User: The site on this DUF4440 domain-containing protein combines an acidic stretch of helix with loops bearing prolines. How can an 80-residue minibinder satisfy charged groups that favor water while also covering nonpolar rings?

The target sequence: MTNQDMYDLFHAFNRHDIEAVMEYFADDIVFDTVAGNEAYGTRIKGRQAVRERFEDTWGTMPDVQWINGNHYFADDRVISESTFVATQPDGKRIEADGVDIFTFRDGKIIGKQAFRKQRPPFEPA

The starting binder: SRKKAKRIVRKIVKRIDNSPKVSPLSKYFFWNAGKVAIRYEDPKDMLEKFLKYADVIISGDLSKEEKRALRKIVRETAGQ

Model: It needs a mixed surface. The starting design offers lysines and tyrosines to the acidic helix, and mostly aromatic and aliphatic side chains to the prolines. Every structure and outcome here is computed, and none comes from a binding measurement.

User: What does the binder edit V56I do?

Model: V56I is predicted to bind worse than the start. In helix 3, valine and isoleucine both rest against target T60, so the extra carbon finds no new partner. The contacts do not clearly explain the loss.

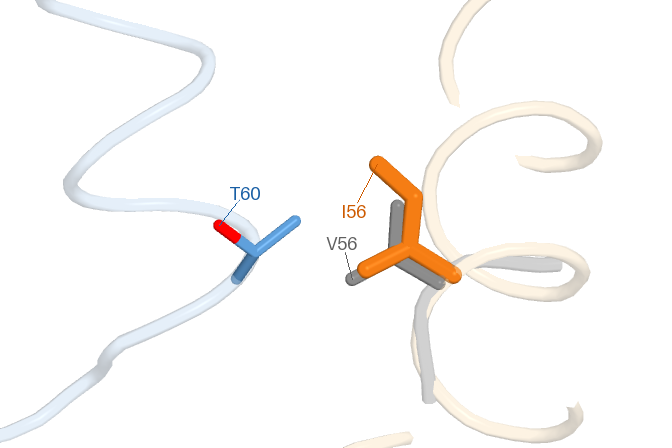
V56I beside target T60, with the old side chain gray, the new one orange and target residues blue. Only one of the repeated predictions is pictured each time, with dashes for its possible hydrogen bonds; the text follows the consensus of the predictions, so the two can differ.

User: And F29E?

Model: This mutant is a far poorer predicted binder. Binder F29, in helix 2, lies against target P62, T87, Q88 and P89, whereas the glutamate version has no reliable placement. A charged group is probably a poor substitute for a ring covering two prolines.

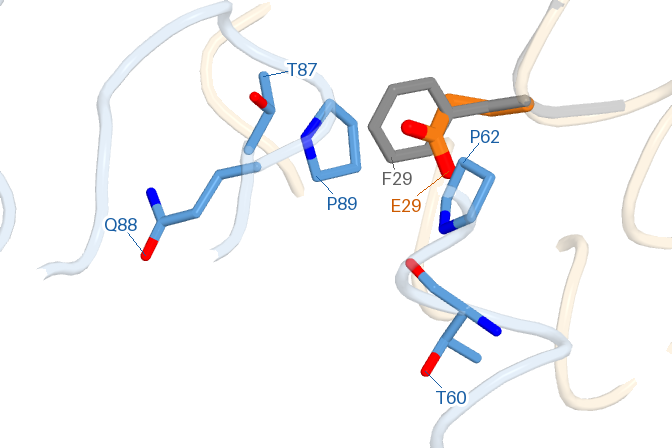
F29E overlaid on the earlier pose, with target T60, P62, T87, Q88 and P89.

User: How does N32Y fare?

Model: It is computed to be strongly unfavorable. Binder N32, also in helix 2, hydrogen-bonds to the backbone of target W58 and touches target P62. With tyrosine the binding mode becomes uncertain, perhaps because the ring cannot fit where the short amide approaches the backbone.

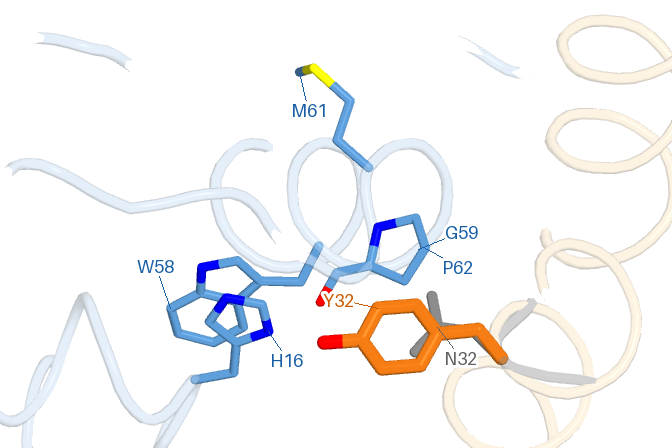
N32Y superimposed on the earlier pose, near target W58, G59 and P62.

User: What about Y53R?

Model: Predicted binding is far worse. From helix 3, binder Y53 hydrogen-bonds to target D56 and lies across that residue, G59 and T60. Arginine could in principle pair with the acid, but no dependable complex emerges, suggesting that charge cannot replace the ring's fit.

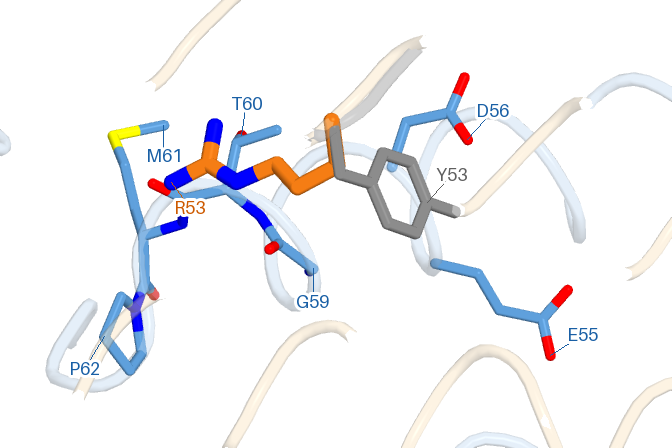
Y53R placed on the earlier pose, with target E55, D56, G59 and T60.

User: What happens with N32I?

Model: N32I is predicted to be very harmful, leaving the binder without a convincing position. Isoleucine is near asparagine in size, but its side chain cannot hydrogen-bond to the target W58 backbone. Together with N32Y, this suggests a need for something both compact and polar.

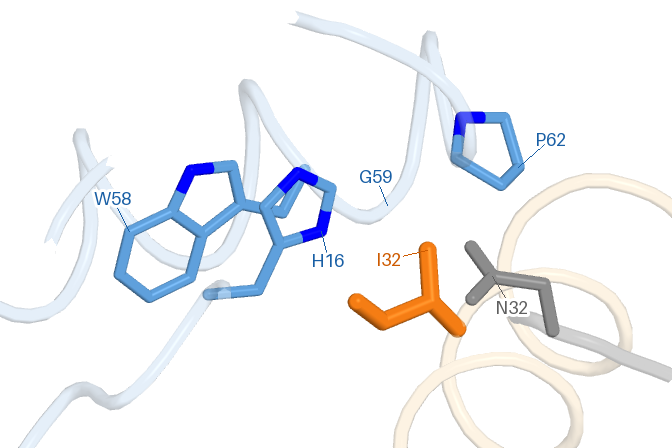
N32I near target H16, W58, G59 and P62.

User: And the pair L25A+Y53A?

Model: Together they make a far poorer predicted binder, so the start remains the running best. Binder L25, in helix 2, only grazes the target from T87 to G91, while binder Y53 supplies packing and the hydrogen bond to target D56. The mutant has no settled pose. Losing the tyrosine is a plausible cause, but neither edit is tested alone.

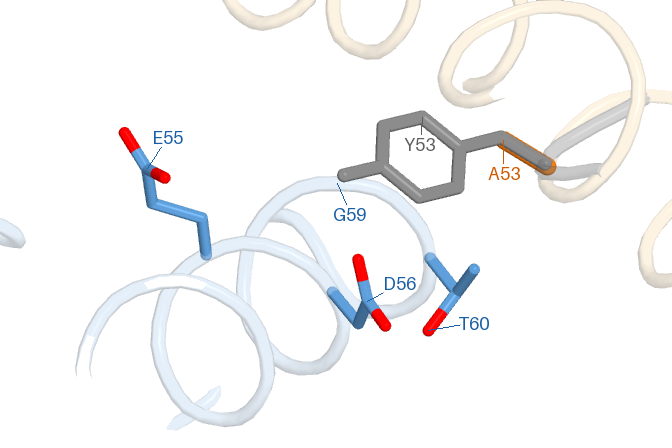
Y53A from the double mutant, overlaid on the earlier pose with target E55, D56, G59 and T60.

User: What does G60A do?

Model: G60A is predicted to bind far better and becomes the running best. The glycine, in a binder loop, has no steady target contact, but alanine's methyl group reaches target P89. Binder K49 also gains packing against target E52. Covering more of the proline probably helps, and alanine may also restrain the loop.

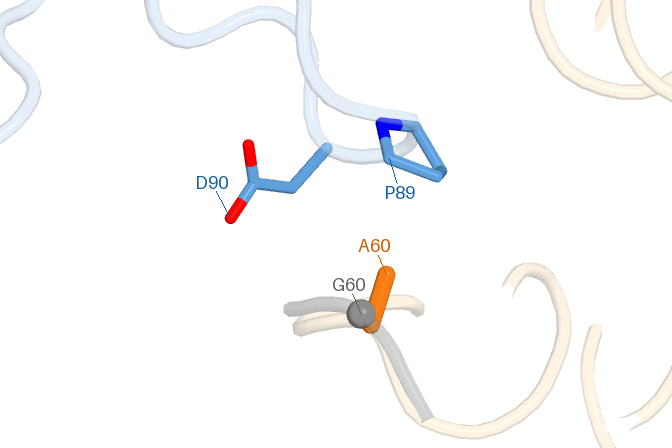
G60A beside target P89 and D90.

User: With A60 in place, how does D61N fare?

Model: It is predicted to be harmless, with no clear benefit, and is not kept. Either residue at this loop position sits against target D90. Removing a negative charge beside an acid might be expected to help, but here it seems to matter little.

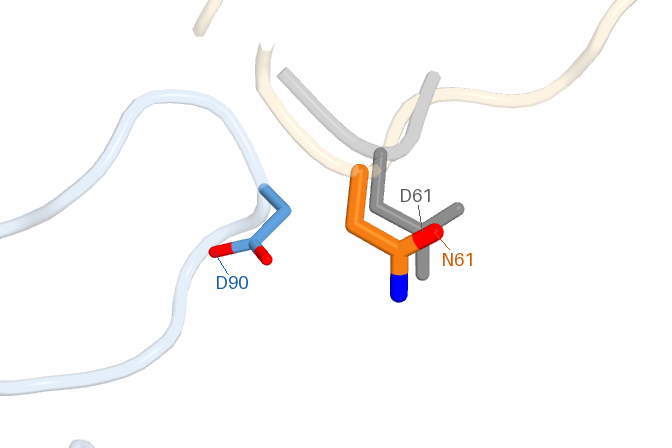
D61N next to target D90.

User: What about Y40H?

Model: That edit is computed to be highly unfavorable. Binder Y40 extends from a loop to lie against target E52 and E55, hydrogen-bonding to the latter. Histidine only brushes E55, probably because it is too short to reproduce those contacts.

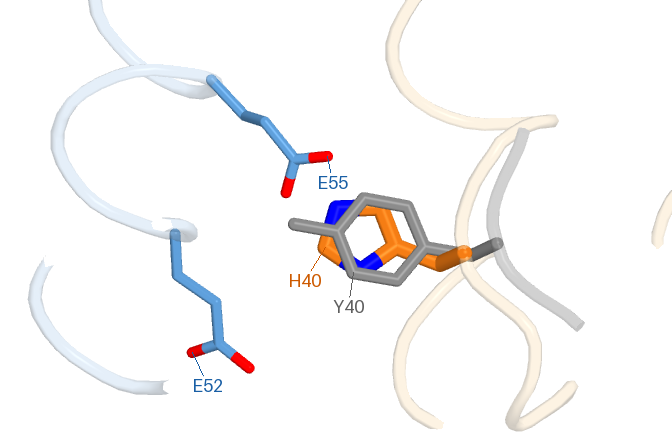
Y40H with target E52 and E55.

User: And Y53S?

Model: The mutant is predicted to bind far worse and cannot be placed with confidence. Serine retains a hydroxyl, but presumably lacks the reach to bond with target D56 and the surface to cover target G59 and T60.

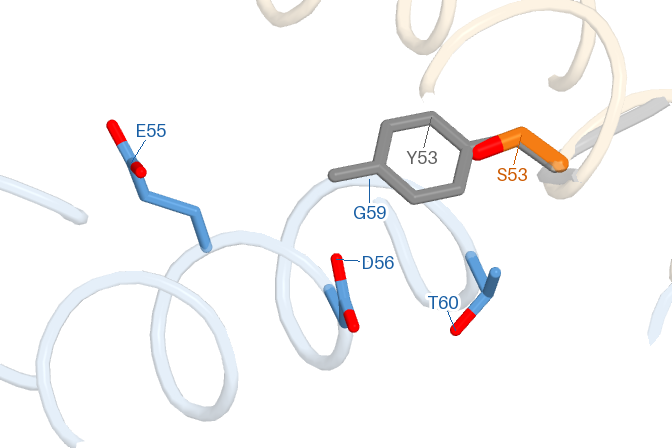
Y53S superimposed on the earlier pose, with target E55, D56, G59 and T60.

User: What happens with F29I?

Model: F29I gives a much poorer predicted binder. Phenylalanine's contacts with target P62 and T87 through P89 give way to an uncertain pose. Isoleucine is nonpolar too, so hydrophobicity alone appears insufficient.

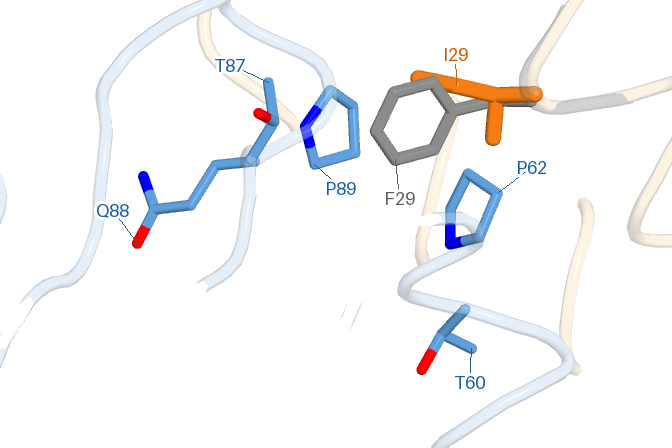
F29I overlaid on the earlier pose, near target P62, T87, Q88 and P89.

User: How does W31R+S63P fare?

Model: The pair is predicted to be helpful, and both edits join G60A in the running best. Neither binder position, 31 in helix 2 or 63 in a loop, holds a steady target contact before or after, and binder D61 stops packing against target D90. The contacts do not explain the gain. Arginine might suit the acidic target, or proline might stiffen the loop, but their effects cannot be separated.

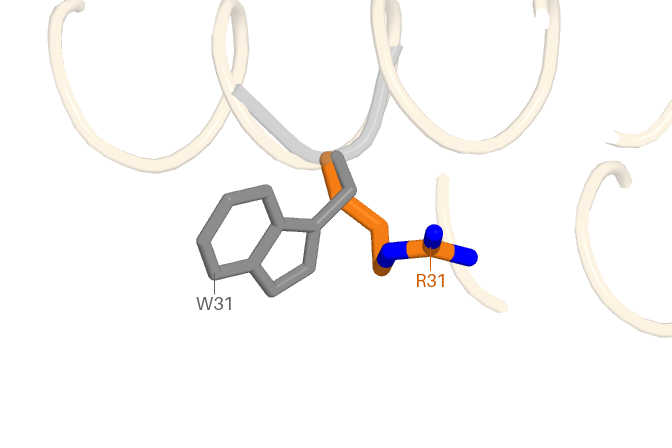
W31R from the double mutant, with no target residue near enough to draw.

User: What does F29L do?

Model: It is computed to be very unfavorable, with no trustworthy pose to replace the packing on target P62 and T87 through P89. Since glutamate, isoleucine and leucine all fall short, this patch probably favors phenylalanine's broad, flat ring.

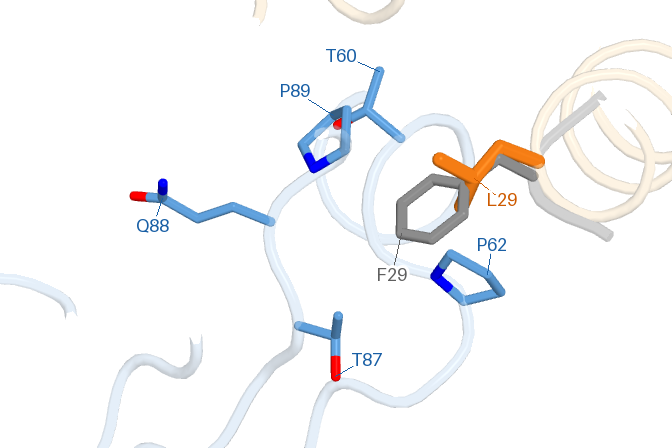
F29L with target T60, P62, T87, Q88 and P89.

User: And A60M?

Model: Binding is predicted to be far worse. In the running best, binder A60 nestles against target P89 and D90, while methionine leaves the complex poorly defined. Alanine outperforms both glycine and methionine, which suggests room for a methyl group but not a long chain.

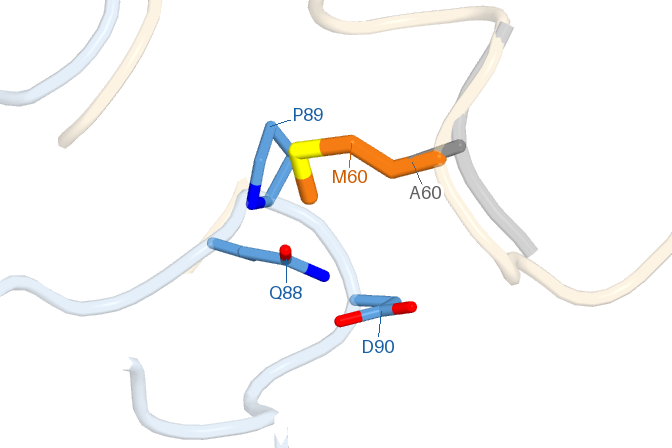
A60M placed on the earlier pose, beside target Q88, P89 and D90.

User: What about M46E?

Model: M46E is a poorer predicted binder. Neither side chain at this helix 3 position steadily touches the target, yet other contacts shift. Binder K49 trades its salt bridge with target E52 for one with E55, and binder Y40 loses its packing on E52 and its hydrogen bond to E55. Binder D61 regains contact with target D90. The added negative charge may disturb the arrangement around the acidic helix.

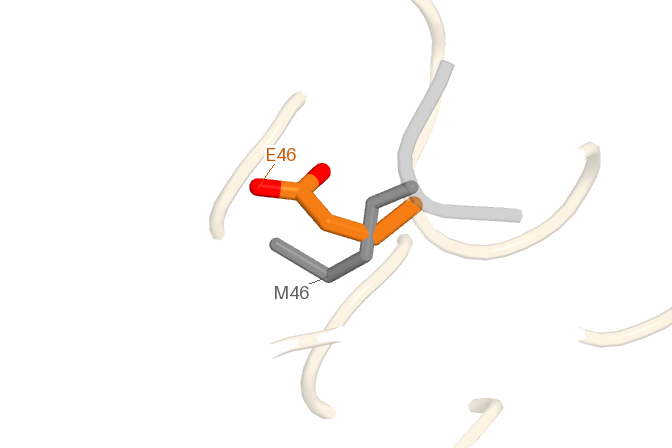
M46E, with no target residue close enough to show.

User: How does Y53R fare on the current running best?

Model: It is again predicted to be very harmful. Without tyrosine's contacts to target D56, G59 and T60, the pose is unreliable. The edits carried so far apparently cannot compensate.

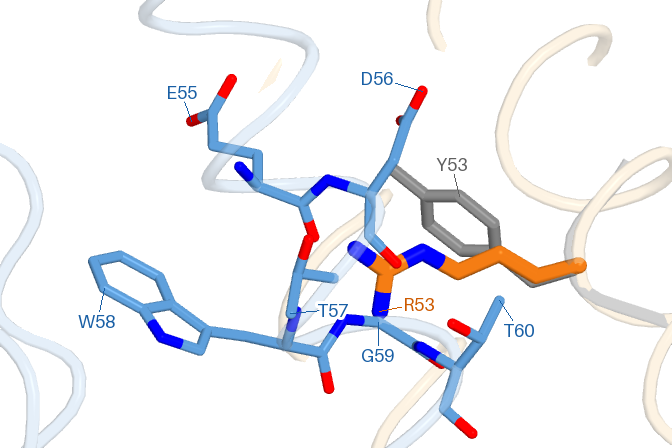
Y53R overlaid on the earlier pose, with target residues E55 through T60.

User: What happens with D45K?

Model: D45K is computed to be favorable and enters the running best. The aspartate, in helix 3, has no steady partner on the target, whereas lysine forms a salt bridge with target E52. Binder A60 loses its contact with target D90. The likely benefit is a longer, positive side chain that can reach the acidic helix.

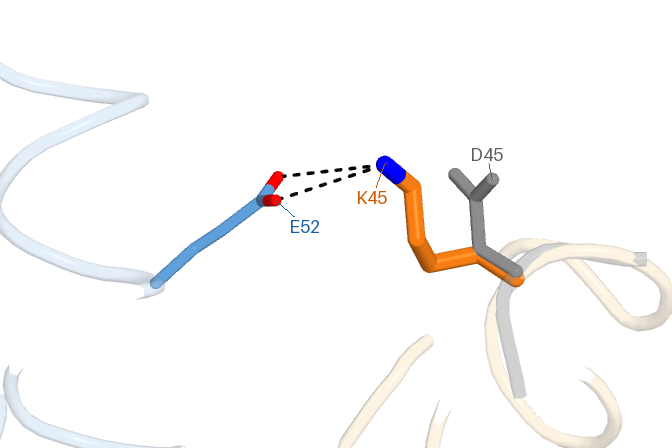
D45K beside target E52.

User: Which design is best overall?

Model: The one carrying W31R+D45K+G60A+S63P, which is predicted to bind far better than the start and has a confidently modelled interface.

Its sequence: SRKKAKRIVRKIVKRIDNSPKVSPLSKYFFRNAGKVAIRYEDPKKMLEKFLKYADVIISADLPKEEKRALRKIVRETAGQ

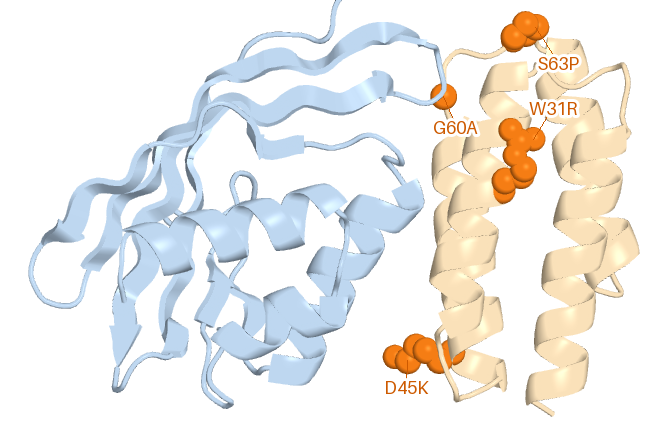
The whole final complex, with the target pale blue, the binder pale orange and side chains that differ from the start as orange spheres.

User: So what does this target want from a binder?

Model: Over the target's prolines, the predictions favor closely fitted nonpolar groups. Binder F29 spans target P62 and P89, accompanied by binder Y28 on the first proline and by I57 and a small A60 on the second. They also favor the compact amide of binder N32, which in the final model hydrogen-bonds to the backbone of target W58 and G59.

Along the acidic helix, they favor tyrosines at binder positions 40 and 53, each combining ring packing with a hydrogen bond, and valine over isoleucine at binder position 56. Binder K45, K49 and K52 supply salt bridges to target E52 and D56, although only K45 is tested by an edit.

The predictions argue against replacing the rings at binder positions 29, 40 and 53, even with fairly similar residues. They also disfavor a bulky or nonpolar side chain at 32, a long one at 60, and an acid at 45 or 46.